# Fitting a helical minibinder to a YcfA family protein

How do you grip a surface crowded with lysines and arginines? This site on a YcfA family protein is rich in long, flexible, positively charged side chains that are comfortable in water. A binder has to compensate for the water it displaces from them and from the neighboring loops.

Target sequence: MVKSRRYRGNDIINSLTNKGFERKNSHHIKLILKIDGKKTPIRTKISHSDRTTEISDNIIKKIARQLSFVNSDNKIDWDSFGRFIECSMSYEEYVGYLKDRGVI

Starting minibinder, 93 residues: NAEEVSEDEQDNTEYLKSFAEAMKKGMERLAAAPERGSPEEQEELYHRYRWNLRNYYMNFRERMEDFRERMRKARRRRSSSSSSSSSSASEQQ

Computed backbone of the complex, before any changes:
């Protein structure tokens, strides 16, 4: 009954690049969070074929984990991830989220 | 192709540096915690550090598996090409 979250690759790319992620185009589109000019281990990638298509559930779960939207029970924090991708979470809020969890 | 493999090697090196820095930062935070917080706050910080380390480790394993697969593909292409250009059945043994 819960809701497949439907995101296209471009939705994720656009959200991340608006929130301090550096985009690097290669055989995949690589997205790397930078804080104060320094690259962090918060990284994900999107295949070029997924840019305009709906990303599968398995790949969305991988992206959410790579962006550190994981609770202490090892379940994905779908509400925060959704807010992040749908642009109701700012860069400063995301950095705060990561700091509160001890990720950075 | 060699360009793709070289780019992946550089990207993985950068990931490992970022991972090491994140681990160091987490350890520094843990080392400072007894001086500033209650035992409950220290335990929460430790719990979060362990879960984050696990998450980074799982992401690292995934990156290494992707890299190993690309290296295998690149070697198969070179091996196939080398086989093609210099091939005799006796040399394959």
């Amino acid at each position: 009954m819960v809701k497949s979250r439907r995101y296209r690759g471009n939705d994720i790319i656009n959200s991340l690049t608006n929130k301090g992620f550096e985009r690097k185009n290669s055989h995949h589109i690589k997205l790397i969070l930078k804080i104060d000019g320094k690259k962090t281990p918060i990284r994900t990638k999107i295949s070029h074929s997924d840019r305009t298509t709906e990303i599968s559930d398995n790949i969305i779960k991988k992206i959410a984990r790579q962006l550190s939207f994981v609770n202490s029970d090892n379940k994905i924090d779908w509400d925060s991830f959704g807010r992040f991708i749908e642009c109701s979470m700012s860069y400063e809020e995301y950095v705060g989220y990561l700091k509160d969890r001890g990720v950075i | 192709n060699a360009e793709e493999v070289s780019e992946d090697e550089q990207d993985n090196t950068e990931y490992l540096k970022s991972f090491a820095e994140a681990m160091k930062k987490g350890m520094e935070r843990l080392a400072a915690a007894p001086e500033r917080g209650s035992p409950e706050e220290q335990e929460e910080l430790y719990h979060r550090y362990r879960w984050n380390l696990r998450n980074y480790y799982m992401n690292f394993r995934e990156r290494m598996e992707d890299f190993r697969e690309r290296m295998r593909k690149a070697r198969r292409r070179r091996s196939s090409s080398s086989s093609s250009s210099s091939s005799s059945a006796s040399e394959q043994q």

All structures here are computed, and each substitution's effect is inferred from a predicted interface rather than measured. Each round alters the template, meaning the best design so far. Residues belong to the binder unless marked as the target's.

## Along helices 1 and 2

Problem: What do Lys25 to Val, Arg48 to Glu and Asp66 to Pro together do to target engagement?

Solution: They probably weaken it. Neither this variant nor the starting design docks reliably, so contacts cannot say why. Proline may disrupt helix 2, but its effect is not isolated.

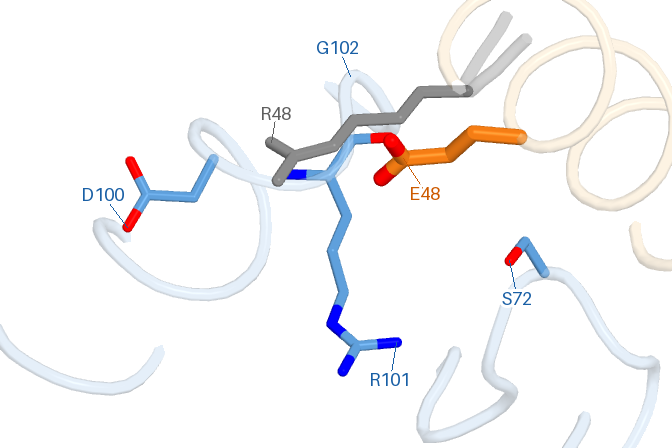
Arg48 to Glu near target Asp100 and Arg101, with the old side chain gray, the new one orange and target residues blue. The close-ups each come from a single predicted structure, whose polar contacts are dashed; the text goes by what most predictions agree on, which may be fewer bonds.

Problem: Do Phe19 to Asp, Asn59 to Asp and Glu62 to Asp reduce binding?

Solution: Yes, predicted binding falls. The binder's placement stays uncertain, so the extra negative charge on both helices is apparently not enough to settle it on this positive surface.

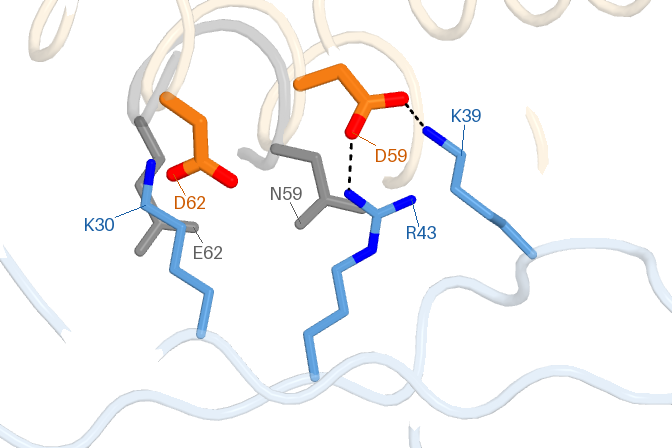
Glu62 to Asp and Asn59 to Asp near target Lys30, Lys39 and Arg43, with the old binder overlaid on the new pose.

Problem: Is Tyr49 to Ile likely to hurt the interaction?

Solution: No, it is predicted to help greatly, and this variant becomes the template. A credible pose appears, with Ile49 on helix 2 just grazing target Arg101 and Gly102. Such light contact hardly explains the gain; removing the bulky ring may let the helix settle.

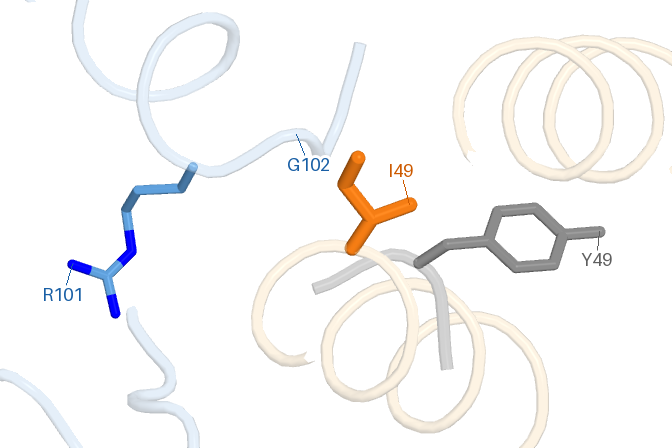
Tyr49 to Ile beside target Arg101 and Gly102.

## Facing the target's loops and C-terminal tail

Problem: After Ser18 to Ala, how well does the design bind?

Solution: Probably less well. Both side chains rest against target Thr40 and Pro41, but alanine lacks the hydroxyl that hydrogen-bonds to target Arg43. Nearby on helix 1, Glu14 also loses contact with target Lys39 and Arg43, suggesting that serine supports a small polar network in this template.

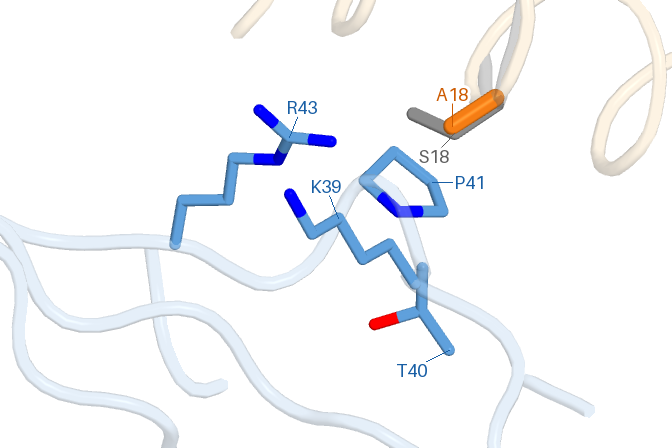
Ser18 to Ala near target Thr40, Pro41 and Arg43.

Problem: Is Trp51 to Val positive, negative or null for affinity?

Solution: Positive, the prediction says, and Val51 joins the template. On helix 2, tryptophan lies against target Ser72 and Asn74 and hydrogen-bonds to that serine's backbone. Valine keeps only the packing with the serine, while Arg29 shifts against target Gly102. A smaller side chain may seat the binder more comfortably.

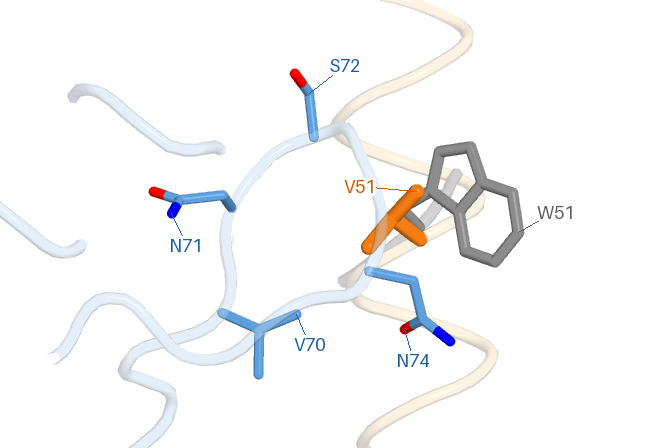
Trp51 to Val beside target Ser72 and Asn74.

Problem: Would skipping Arg29 to Lys mean missing a better binder?

Solution: No, predicted binding declines sharply. From helix 1, arginine hydrogen-bonds to the backbone of target Gly102 and Ile104, whereas lysine only brushes the glycine. The Ser18 bond to target Arg43 and the Arg48 bond to target Asp100 also vanish. This template seems to need arginine's branched hydrogen-bonding group, beyond its charge.

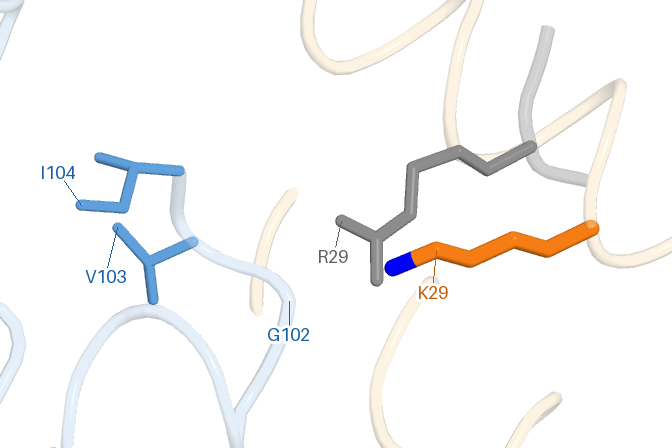
Arg29 to Lys near target Gly102, Val103 and Ile104.

Problem: Predict the consequence of combining Arg29 to Lys, Tyr56 to Gln and Arg63 to Asp.

Solution: Probably stronger engagement, and all three enter the template. Lys29 now hydrogen-bonds to the backbone of target Lys99. On helix 2, Gln56 keeps tyrosine's packing and backbone hydrogen bond at target Val103 but leaves target Pro41. Asp63 removes a positive charge beside target Arg43, which gains a salt bridge with Asp11.

Relieved repulsion is a plausible reason, though no single substitution can take credit. Since Lys29 alone fares so poorly, its effect appears to depend on context.

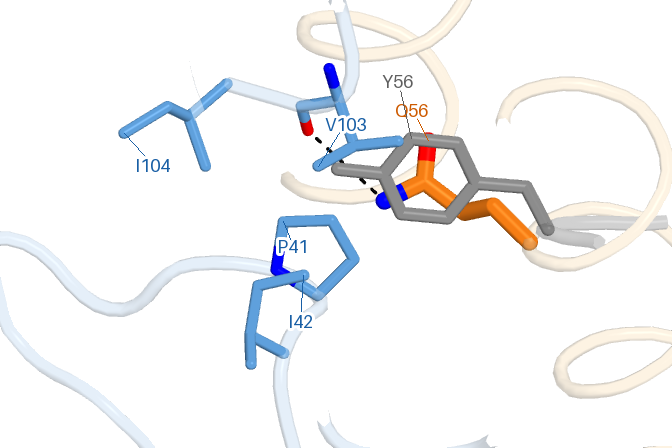
Tyr56 to Gln near target Pro41 and Val103.

Problem: Does Ser18 to Ala reduce binding in this template?

Solution: No, predicted binding holds, and the template keeps serine. Alanine retains contact with target Thr40 and adds target Pro41. Serine no longer bonds to target Arg43, which probably explains why its hydroxyl is now dispensable.

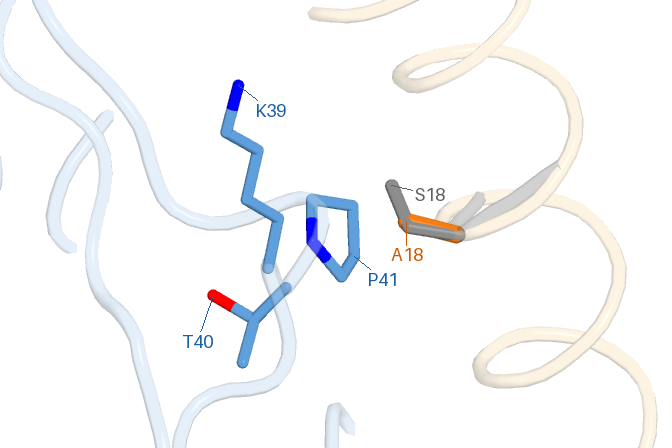
Ser18 to Ala beside target Thr40 and Pro41.

Problem: Is Arg48 to Tyr likely to hurt the interaction?

Solution: Yes, the predicted loss is large. Tyrosine removes a positive charge near target Arg101 and adds packing with target Asn71 and Ser72. However, hydrogen bonds from Glu44 to target Ser72 and from Asn52 to target Val70 disappear, as does the salt bridge from Asp8 to target Lys30. The ring may push helix 2 out of position.

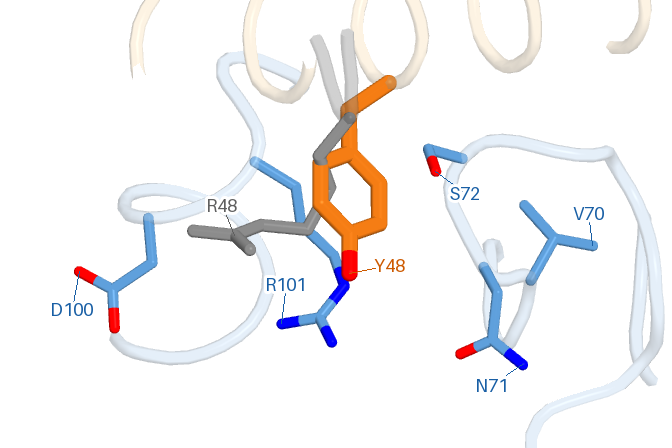
Arg48 to Tyr near target Asn71, Ser72 and Arg101.

## The first turns of helix 1

Problem: After Glu4 to Asn, how well does the design bind?

Solution: Probably about as well, leaving the template unchanged. Glutamate only skims target Ser26 and His27, and asparagine finds no lasting partner, so little seems to be at stake.

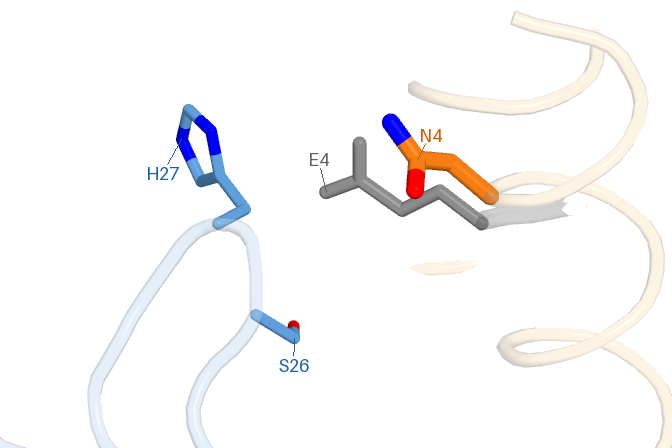
Glu4 to Asn near target Ser26 and His27.

Problem: Rate Glu14 to Val as positive, negative or null for affinity.

Solution: Null, by prediction, so Glu14 stays. A salt bridge with target Lys39 gives way to packing against the same residue, whose long hydrocarbon stem may make that an even trade.

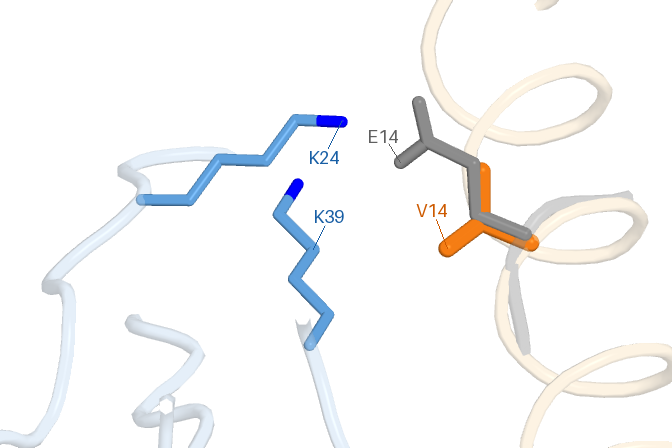
Glu14 to Val near target Lys24 and Lys39.

## The target-facing side of helix 2

Problem: Would passing over His47 to Lys mean missing a better binder?

Solution: No, it is expected to bind about the same, and His47 remains. Lysine still rests against target Ser72 but loses histidine's hydrogen bond to its backbone, suggesting that this bond adds little.

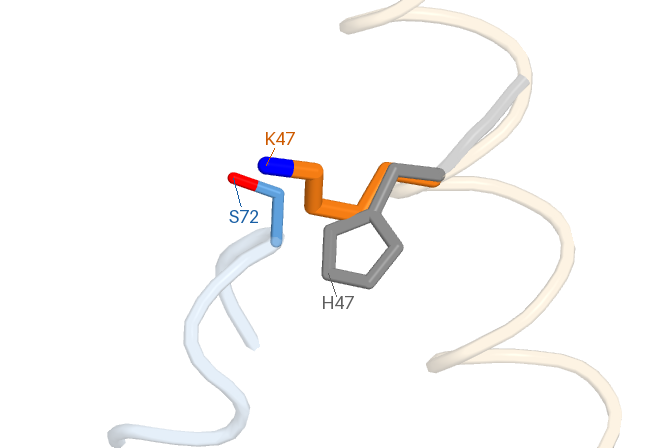
His47 to Lys beside target Ser72.

Problem: Predict the consequence of Leu53 to Glu for target engagement.

Solution: Probably weaker engagement. Leucine lightly touches target Gly102 and Val103, while glutamate makes no stable contact. Ile49 loses its packing with target Gly102, and Asn52 its bond to target Val70. A charge may be unwelcome beside this nonpolar stretch of the tail.

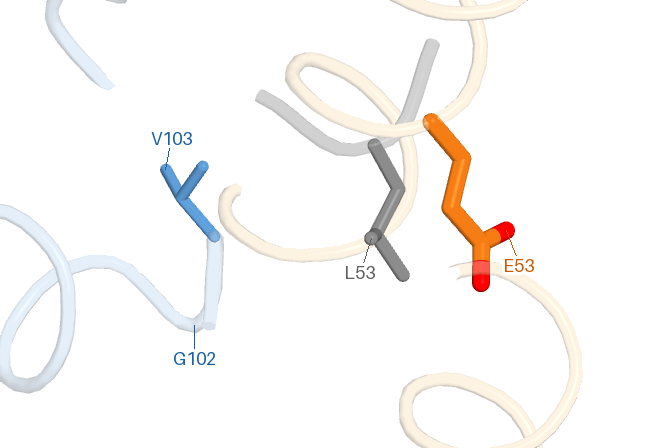
Leu53 to Glu near target Gly102 and Val103.

## Helix 1 and the target's lysines

Problem: Does Ser18 to His reduce binding?

Solution: No, modelled binding is about level, so serine stays. Histidine keeps the contact with target Thr40, leans on target Lys39 and hydrogen-bonds to its backbone. There seems to be room for a ring, but no clear reward.

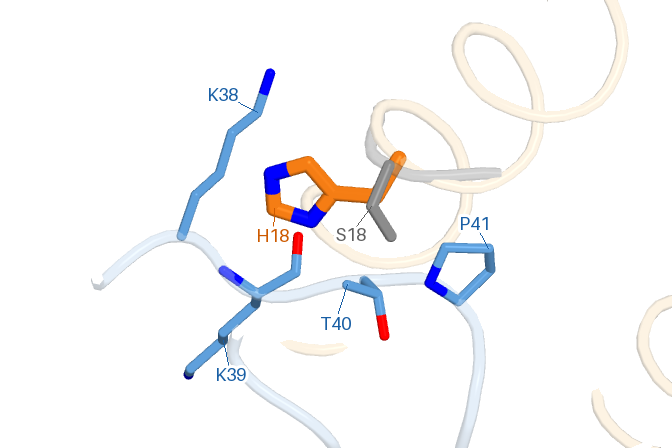
Ser18 to His beside target Lys39 and Thr40.

Problem: Is Asp8 to Glu likely to hurt the interaction?

Solution: No, it probably stays the same, and Asp8 is retained. Either carboxylate hydrogen-bonds to target Ser26 and pairs with target Lys30, so the extra length appears unimportant.

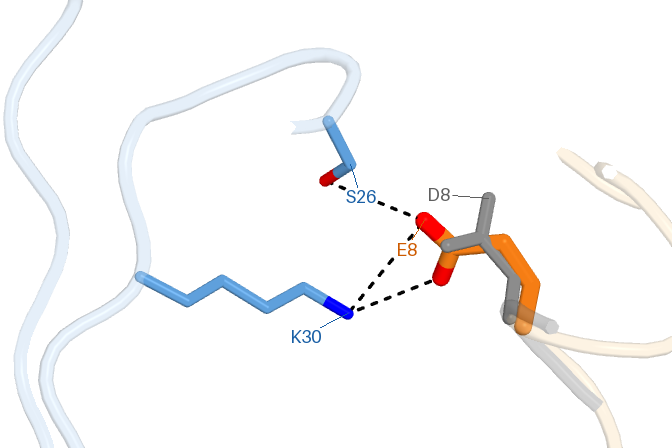
Asp8 to Glu beside target Ser26 and Lys30.

## Around the target's tail and across both helices

Problem: After Ile49 to Trp, how well does the design bind?

Solution: Probably far less well. Isoleucine sits against target Arg101 and Gly102; tryptophan keeps only the glycine, adding a backbone hydrogen bond. Meanwhile, Asn55 and Gln56 lose their bonds to the backbone of target Arg65 and Val103, respectively. As with the original tyrosine, a large ring may keep helix 2 from seating.

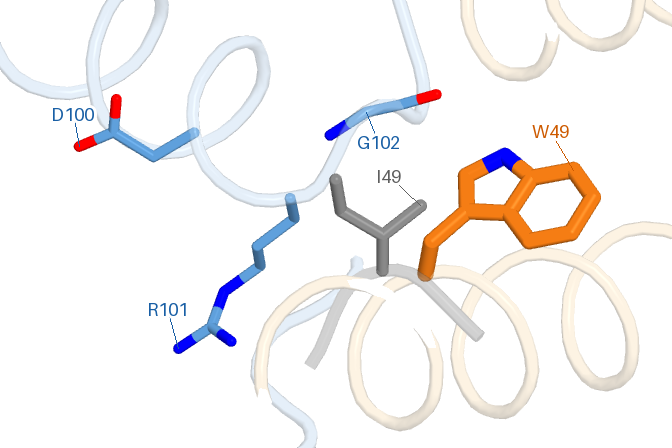
Ile49 to Trp near target Arg101 and Gly102.

Problem: Are Glu21 to Asp, Leu53 to Ala and Phe60 to Tyr together positive, negative or null for affinity?

Solution: Strongly negative, by prediction. The shorter Asp21 on helix 1 loses the salt bridge with target Lys38. Ala53 no longer reaches the target's tail, and Asn52 again loses its bond to target Val70. Neither ring at position 60 makes steady target contact. The three effects cannot be separated.

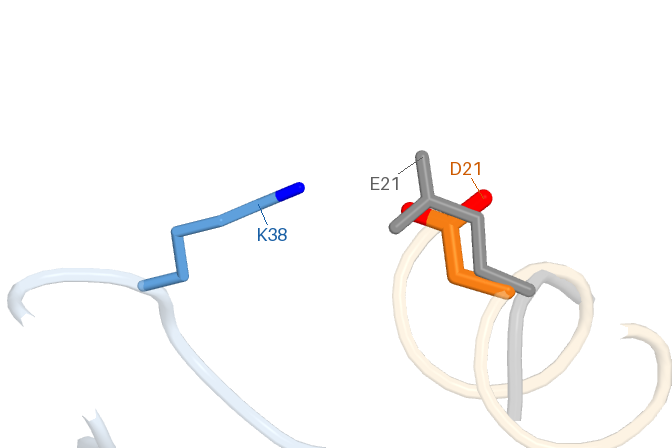
Glu21 to Asp near target Lys38.

## The whole interface

The best design carries Tyr49 to Ile, Trp51 to Val, Arg29 to Lys, Tyr56 to Gln and Arg63 to Asp. It has a confidently modelled interface and is predicted to bind far better than the start.

Final sequence: NAEEVSEDEQDNTEYLKSFAEAMKKGMEKLAAAPERGSPEEQEELYHRIRVNLRNQYMNFREDMEDFRERMRKARRRRSSSSSSSSSSASEQQ

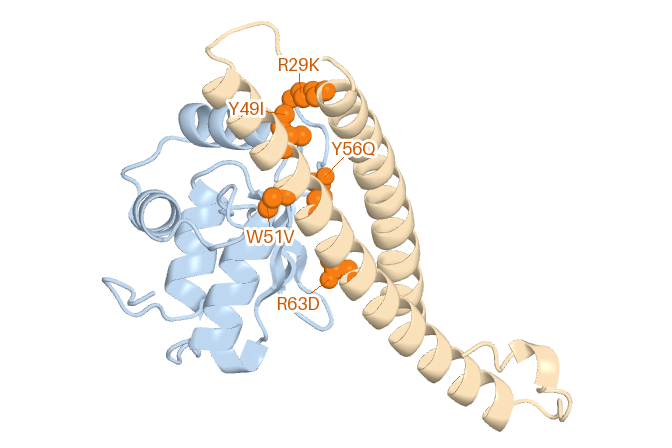
The final complex, with the target pale blue, the binder pale orange and substituted side chains as orange spheres.

What does this target want? The predictions favor acidic side chains facing its positive charges: Asp8, Asp11, Glu14, Glu21, Glu62 and Asp66 all form salt bridges, although position 14 also accepts valine. Tyr15 and Ala22 cover target Pro41, while the amides Asn52, Asn55, Gln56 and Asn59 hydrogen-bond to the target's backbone.

On helix 2, they favor aliphatic Ile49, Val51 and Leu53, along with Arg48 despite its positive neighbor. Lys29 is favored only in company with Gln56 and Asp63. They argue against large rings at positions 48, 49 and 51, against glutamate at 53, and against gaining a local contact at the cost of the surrounding hydrogen bonds.